# Nanobody design against a DUF1934 domain-containing protein

The surface this nanobody covers is a set of β-strands and adjoining loops on a DUF1934 domain-containing protein from Bacillota. It mixes hydrophobic patches with charged side chains, many of them acidic. All structures and binding effects described here are computed, and however plausible they look, none has been measured.

Target sequence: MKEDVSVRVCGVQRCPGAEEDVSELVCEGVFKHTADGWLLAYEEPSEAGTVKTLLRFADSRVTLTRRGAVRSEMTFAAGECHTIFYELPLGRLTMELHTDSVCASFDGACGTLELCYRLTVRDETVSENRLAVTLAPR

Starting nanobody: QVQLQESGGGLVQAGGSLRLSCAASAAISSFVPHGWYRQAPGKERAAAAAAISKDTNIAADSVKGRFTISRDNAKNTVYLQMNSLKPEDTAVYYCAAFKLNLSAKEYWGQGTQVTVSS

Co-folded model of the target and the binder:
Amino acid sequence: MKEDVSVRVCGVQRCPGAEEDVSELVCEGVFKHTADGWLLAYEEPSEAGTVKTLLRFADSRVTLTRRGAVRSEMTFAAGECHTIFYELPLGRLTMELHTDSVCASFDGACGTLELCYRLTVRDETVSENRLAVTLAPR
Amino acid sequence: QVQLQESGGGLVQAGGSLRLSCAASAAISSFVPHGWYRQAPGKERAAAAAAISKDTNIAADSVKGRFTISRDNAKNTVYLQMNSLKPEDTAVYYCAAFKLNLSAKEYWGQGTQVTVSS
């Protein structure tokens, strides 16, 4: 059963040699339980157009897919490393995503997801990241 | 939100050098990737050289060994040193910076013309 939700997404990123950067998105989305987890879909505007984001949780894994003005696919599973990509107007950027933790706590369509991860290229740290998603029924 | 302003373009003879500068209104090291893209007449905009981490840079095969990206973080400035310039390097050069933390966000300068005469 689909539910309309309020979505708050907070991203914290630190690149070596830089101060921590905090970004926030508050928007509306659609949440659905599945047989083995859940789905969350939301949209956000950007200068290049709308970006549609789908988060899928199953089997202690999260996949994050972006489509529209930006395309990317990320896989998060604690202790694992996955090749990810961003398709940008100028070309495809690939990196290795190292998941430190995946923490999810949901009661119905209300709850939180926290992802802690590092991005690397050729074993060099690009960034250390935390992504926090908070849902509440609308 | 970041504003990017390029400077240093111009006319140069083949074999010469130019140094482009990109002043950013915020710390450039907080944006990954960041760097230089170019659009030659009749062509699509393509990466020339970019930083993808603190210590890792990429460059198009056509400019490898000739173009070097660098930064002055205290001044929020990215540089492109272009050596051994060729007529095919003629293009509008754009500074660009990306934030890939949430939805990818992209920021572009207005561009600076580089013209290499034979």
């Amino acid at each position: 059963m689909k539910e309309d939700v309020s979505v708050r997404v907070c991203g914290v990123q630190r690149c070596p040699g830089a101060e921590e950067d905090v970004s926030e998105l508050v928007c509306e989305g659609v949440f659905k339980h599945t047989a083995d987890g859940w789905l969350l879909a939301y949209e956000e505007p950007s200068e290049a157009g709308t970006v549609k984001t789908l988060l899928r949780f199953a089997d202690s894994r999260v996949t994050l897919t972006r489509r529209g003005a930006v395309r990317s696919e990320m896989t998060f599973a604690a202790g694992e490393c996955h090749t990810i990509f961003y398709e940008l107007p100028l070309g495809r950027l690939t990196m290795e995503l190292h998941t430190d933790s995946v923490c999810a706590s949901f009661d119905g369509a209300c709850g939180t997801l926290e992802l802690c991860y590092r991005l690397t290229v050729r074993d060099e740290t690009v960034s250390e990241n935390r992504l926090a998603v908070t849902l509440a029924p609308r | 939100q970041v504003q990017l302003q390029e400077s240093g373009g111009g006319l140069v003879q083949a074999g010469g050098s130019l140094r482009l500068s990109c002043a950013a209104s915020a710390a450039i090291s907080s944006f990954v990737p960041h760097g230089w893209y170019r659009q030659a007449p009749g062509k699509e905009r393509a990466a020339a050289a970019a930083a993808i981490s603190k210590d890792t840079n990429i460059a198009a095969d056509s400019v490898k060994g000739r173009f070097t990206i660098s930064r002055d973080n205290a001044k929020n400035t990215v540089y492109l040193q272009m050596n051994s310039l060729k007529p095919e390097d003629t293009a509008v050069y754009y500074c660009a910076a990306f934030k890939l933390n949430l939805s990818a966000k992209e920021y572009w300068g207005q561009g600076t013309q580089v013209t290499v005469s034979s």

Numbering runs sequentially along each chain and follows no antibody scheme. Each variant is made from the baseline, the best design at that point, and compared with it.

## CDR3 against the strands

The first variant carries L102→W in CDR3. The binder's leucine lies against target V9, G11, S23 and E24, and its backbone hydrogen bonds to target R66. With L102→W in place, predicted binding to the target is about the same as for the baseline.

Tryptophan keeps those contacts and also reaches target L25 and L131. The site appears to have room for it, but the wider contact brings no evident benefit, and leucine stays.

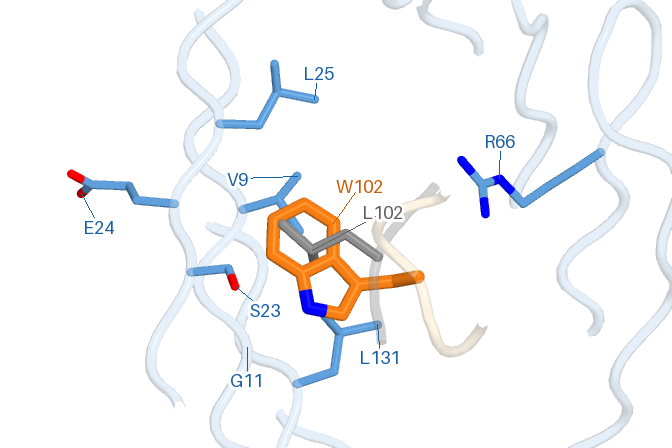
L102→W beside target V9, G11, S23, E24, L25, R66 and L131, with the old side chain in gray, the new one in orange and target residues in blue. These views use one predicted model apiece and draw its polar contacts as dashes; the discussion ignores those that don't recur across predictions.

L100→A shortens a nearby CDR3 residue that rests on target Y86 and makes a backbone hydrogen bond to it. Basically, L100→A pushes predicted binding downward.

Alanine still touches Y86, but the hydrogen bond is gone. New contacts from binder T56 to target R122 and from binder L102 to target F76 do not compensate. Leucine's bulk probably helps seat the loop against the tyrosine, and the baseline keeps it.

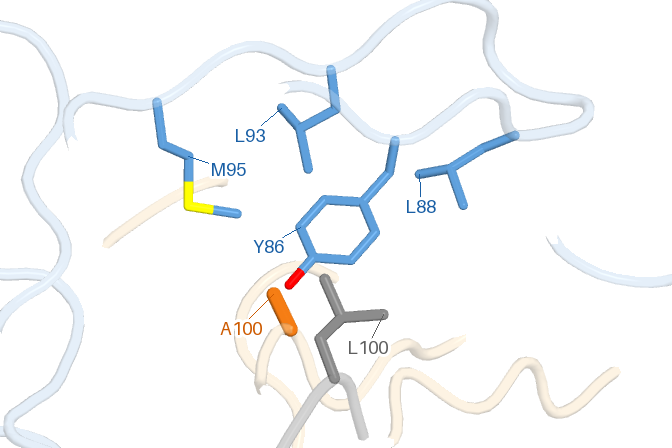
L100→A with target Y86, L88, L93 and M95.

## CDR2 near target P16 and E124

K54→N replaces a CDR2 lysine that leans on target P16. Bottom line on K54→N: predicted binding is essentially unaffected.

Asparagine gives up the proline contact, while its backbone forms a hydrogen bond to target E124. The exchange may be roughly even, or the side chain here may matter little. The mutation is not carried forward.

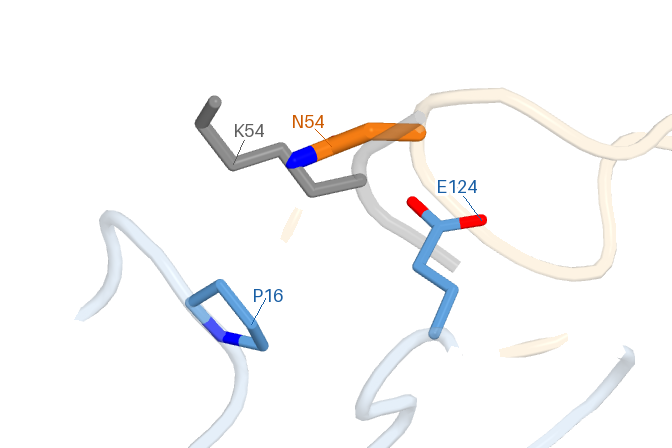
K54→N with target P16 and E124.

D55→H changes the next CDR2 residue. The aspartate touches target E124 and hydrogen bonds to it through the backbone, placing their negative charges close together. With D55→H in place, binding is predicted to be stronger than for the baseline.

Histidine keeps the packing and the backbone bond and adds a side-chain hydrogen bond to E124. Elsewhere, binder N101 gains a hydrogen bond to the backbone of target D21. The likely reason for the gain is that a repelling charge gives way to a group that can donate a hydrogen bond to the glutamate. D55→H joins the baseline.

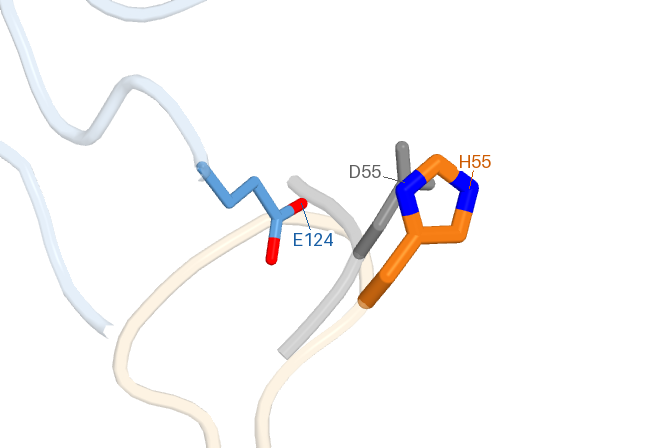
D55→H with target E124.

## CDR3 around target G11 and D21

L102→F puts a phenyl ring where the binder's leucine meets target V9, G11, S23 and E24 and bonds through its backbone to R66. Basically, L102→F lowers computed binding.

Phenylalanine picks up target C10 and L131 and leaves E24. Its binder neighbour N101 loses its packing on G11 and its hydrogen bonds to the backbones of target G11 and D21, gaining a backbone bond to R66 instead. Since the larger tryptophan is tolerated, size alone is an unlikely cause. More probably, the way this ring sits disturbs the loop. Leucine is retained.

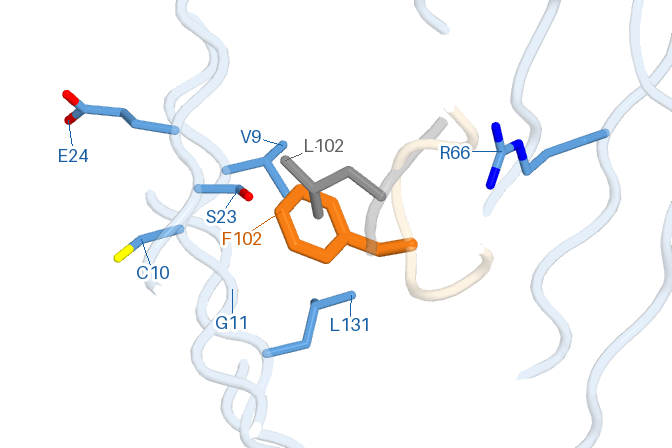
L102→F with target V9, C10, G11, S23, E24, R66 and L131.

K99→I replaces a CDR3 lysine that lies against target D21 and forms a salt bridge with it. Bottom line on K99→I: improved binding in the prediction.

Isoleucine still contacts D21, and binder K105 takes over the salt bridge. The target's charge thus keeps a partner, while the less flexible, branched side chain at position 99 may steady the loop. K99→I is carried forward, making the baseline D55→H + K99→I.

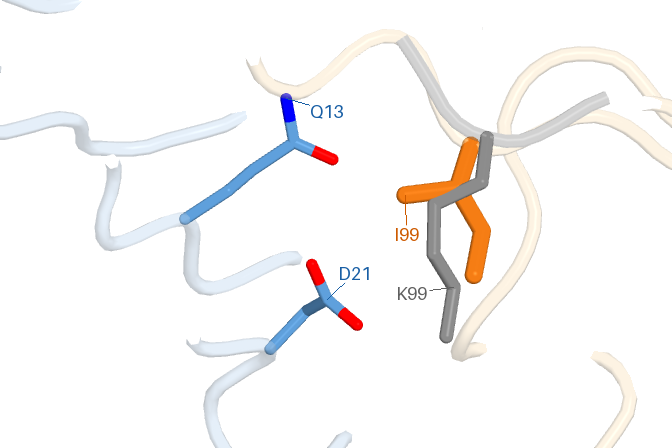
K99→I with target Q13 and D21.

N101→D turns a CDR3 amide into an acid of nearly the same shape. The asparagine touches target G11 and Q13, and hydrogen bonds to the backbones of G11 and D21 and to the D21 side chain. With N101→D in place, modelled binding is far weaker than for the baseline.

The nanobody shifts on the target. Aspartate bonds instead to target S23 and, through its backbone, to R66, while binder V32 and Y37 come away from target V126 and L90, respectively. A carboxylate cannot donate hydrogen bonds as the amide does, and D21 probably repels it. The variant is dropped.

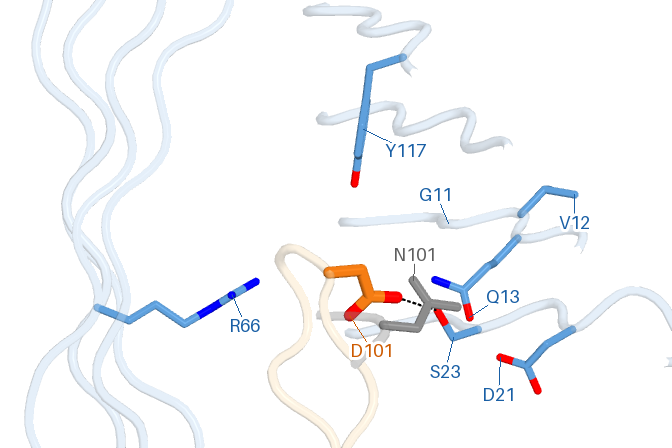
N101→D with target G11, V12, Q13, D21, S23, R66 and Y117.

L102→F comes up again, now on the baseline containing I99. The binder's leucine still touches target V9, G11, S23 and E24, with its backbone bonded to R66. Basically, L102→F pushes predicted binding sharply downward.

The ring reaches target L25 and L131 but loses G11, E24 and the R66 bond. Farther away, binder Y37 leaves target P89 and binder A50 leaves target L90. Phenylalanine again seems to disturb how the loop sits, though the contacts do not explain why tryptophan avoids this cost in the starting design. The baseline is unchanged.

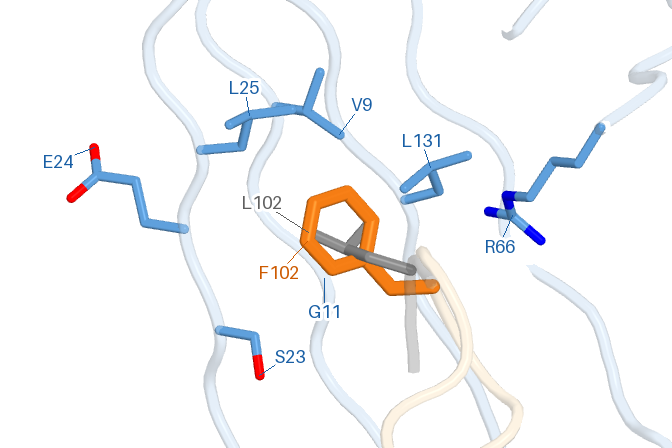
L102→F with target V9, G11, S23, E24, L25, R66 and L131.

## CDR2 across target L93, V121 and E124

I52→F enlarges a CDR2 side chain nestled against target L93 and V121. Bottom line on I52→F: much poorer predicted binding.

Phenylalanine keeps L93 but loses V121. Binder S53 also stops packing against target E124, and binder K54 loses the backbone hydrogen bond it makes to E124 in this baseline. The flat ring probably fits this aliphatic patch less well than isoleucine and displaces the residues that follow. Isoleucine stays.

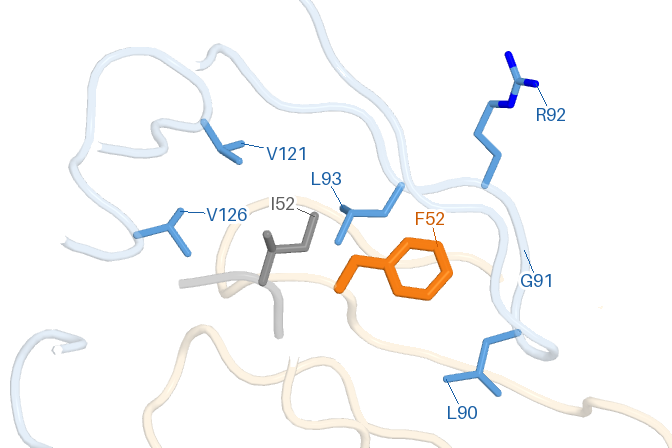
I52→F with target L90, G91, R92, L93, V121 and V126.

S53→W places a large aromatic group where a CDR2 serine touches target E124 and hydrogen bonds to it. With S53→W in place, binding is expected to be far weaker than for the baseline.

Tryptophan leaves E124 for target L93, V121 and V126, and the nanobody changes position, separating binder V32 from target V126 and binder Y37 from target L90. The new hydrophobic contacts apparently cannot repay the lost hydrogen bond and the altered fit. The mutation is not kept.

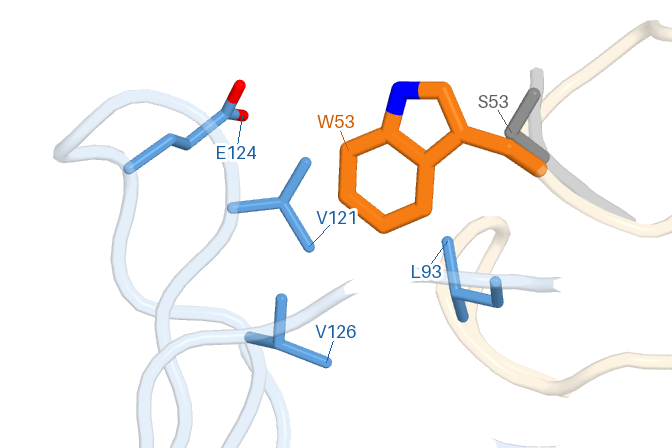
S53→W with target L93, V121, E124 and V126, showing the old binder overlaid on the new pose.

T56→I exchanges a polar branched residue in CDR2 for a nonpolar one. The threonine contacts target V121 and R122 and hydrogen bonds to E124 through both backbone and side chain. Basically, T56→I drives computed binding steeply down.

Isoleucine still touches V121 and R122 but makes no hydrogen bond to E124. The salt bridge from binder K105 to target D21 also disappears. The threonine hydroxyl likely helps hold CDR2 around the glutamate, which a hydrocarbon side chain cannot do in the same way. Threonine remains.

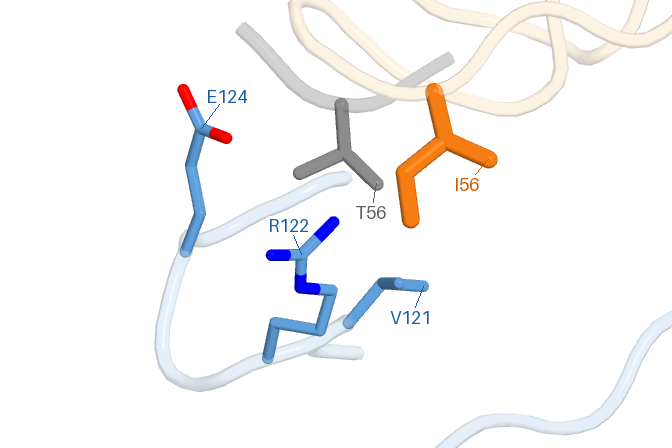
T56→I with target V121, R122 and E124.

## CDR contacts in and beside the target's loops

F98→L replaces a CDR3 phenylalanine that rests against target P89. Bottom line on F98→L: far poorer binding is predicted.

The variant cannot be placed reliably on the target, so its contacts are unknown. Aromatic rings often stack well on proline, and leucine may be unable to supply that flat face. The baseline keeps F98.

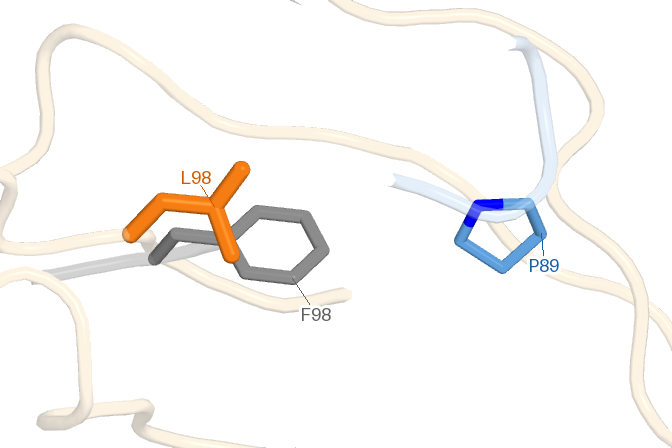
F98→L with target P89.

S53→K puts a positive charge at the CDR2 position where serine contacts and hydrogen bonds to target E124. With S53→K in place, predicted binding falls far below that of the baseline.

No dependable binding geometry emerges, so there is no evidence for a salt bridge to the glutamate. Together with the tryptophan result, this suggests that the position needs a small side chain, and that a complementary charge does not excuse extra length. Serine stays.

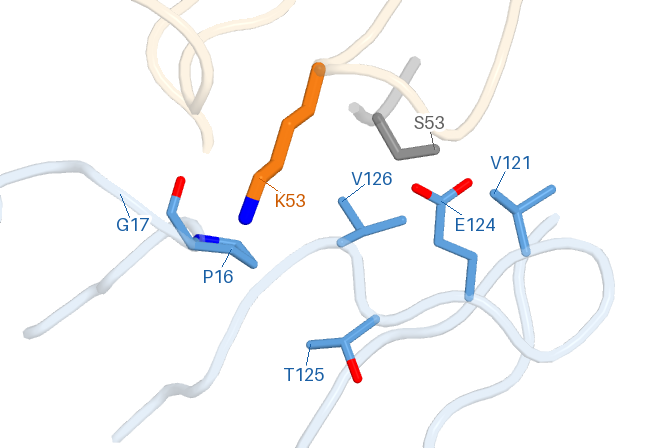
S53→K overlaid on the earlier design's pose, with target P16, G17, V121, E124, T125 and V126.

L100→K introduces a charge in CDR3, where the baseline leucine now touches target Y86 and L88. Basically, L100→K sends predicted binding a long way down.

The modelled complex is too uncertain to read contacts from. Lysine would probably have to shed water from its charged tip to enter this hydrophobic patch. Given the loss with alanine as well, the site seems to favor both bulk and nonpolar character. The variant is set aside.

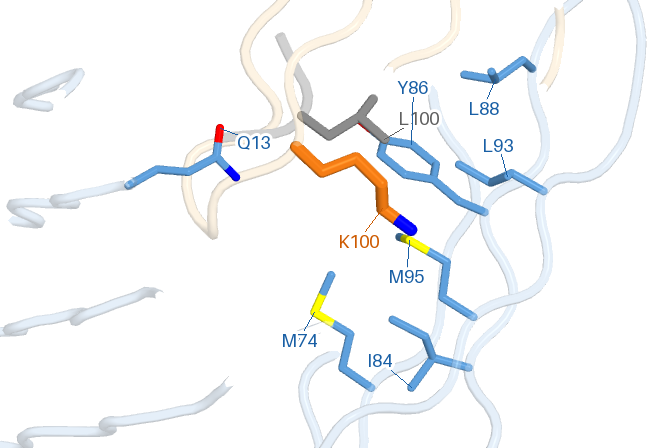
L100→K with target Q13, M74, I84, Y86, L88, L93 and M95.

S29→P changes a CDR1 serine that hydrogen bonds to the backbone of target G17. Bottom line on S29→P: much weaker computed binding.

The prediction yields no trustworthy placement for this variant. Proline lacks the hydroxyl and also restricts the backbone, so the lost bond, a reshaped CDR1 or both could be responsible. Serine is retained.

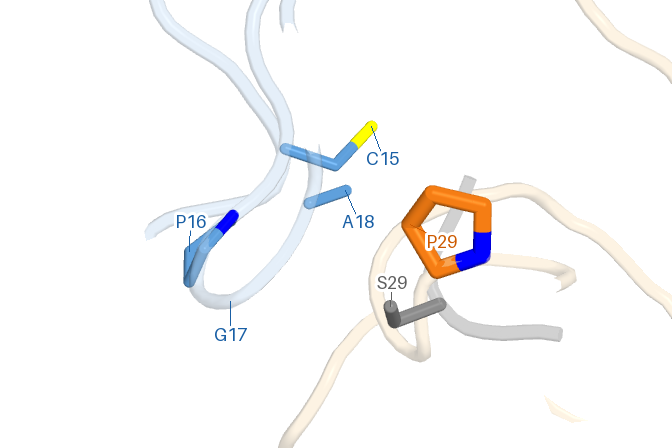
S29→P overlaid on the earlier design's pose, with target C15, P16, G17 and A18.

## The interface as a whole

The best design is D55→H + K99→I. It is predicted to bind far better than the starting nanobody, and its interface is modelled with confidence.

Final sequence: QVQLQESGGGLVQAGGSLRLSCAASAAISSFVPHGWYRQAPGKERAAAAAAISKHTNIAADSVKGRFTISRDNAKNTVYLQMNSLKPEDTAVYYCAAFILNLSAKEYWGQGTQVTVSS

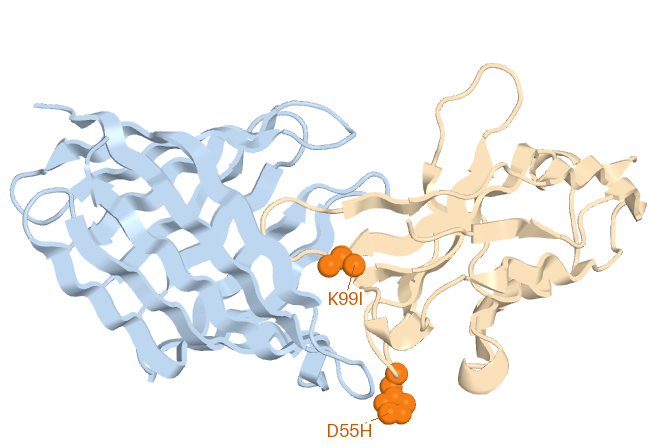
The whole final complex, with the target in pale blue, the binder in pale orange and the side chains of D55→H + K99→I as orange spheres.

The predictions favor a binder that gives the target's acidic residues well-placed partners. Around target E124, that means a small polar S53, a hydrogen-bonding H55 and the hydroxyl of T56, while binder position 54 accepts lysine or asparagine. Around target D21, it means the amide of N101 and isoleucine at position 99, with binder K105 supplying the salt bridge.

The hydrophobic contacts appear to depend on shape. The models favor the binder's branched I52 on target L93 and V121, aromatic F98 on target P89, and bulky, nonpolar L100 on target Y86 and L88. Leucine suits binder position 102 over target V9 and G11, with tryptophan comparable in the starting design. In CDR1, serine at 29 provides a link to the backbone of target G17.

In the binder, the predictions argue against aspartate at 55 or 101, large side chains at 53, phenylalanine at 52 or 102, and alanine or lysine at 100. They also disfavor proline at 29, isoleucine at 56 and leucine at 98.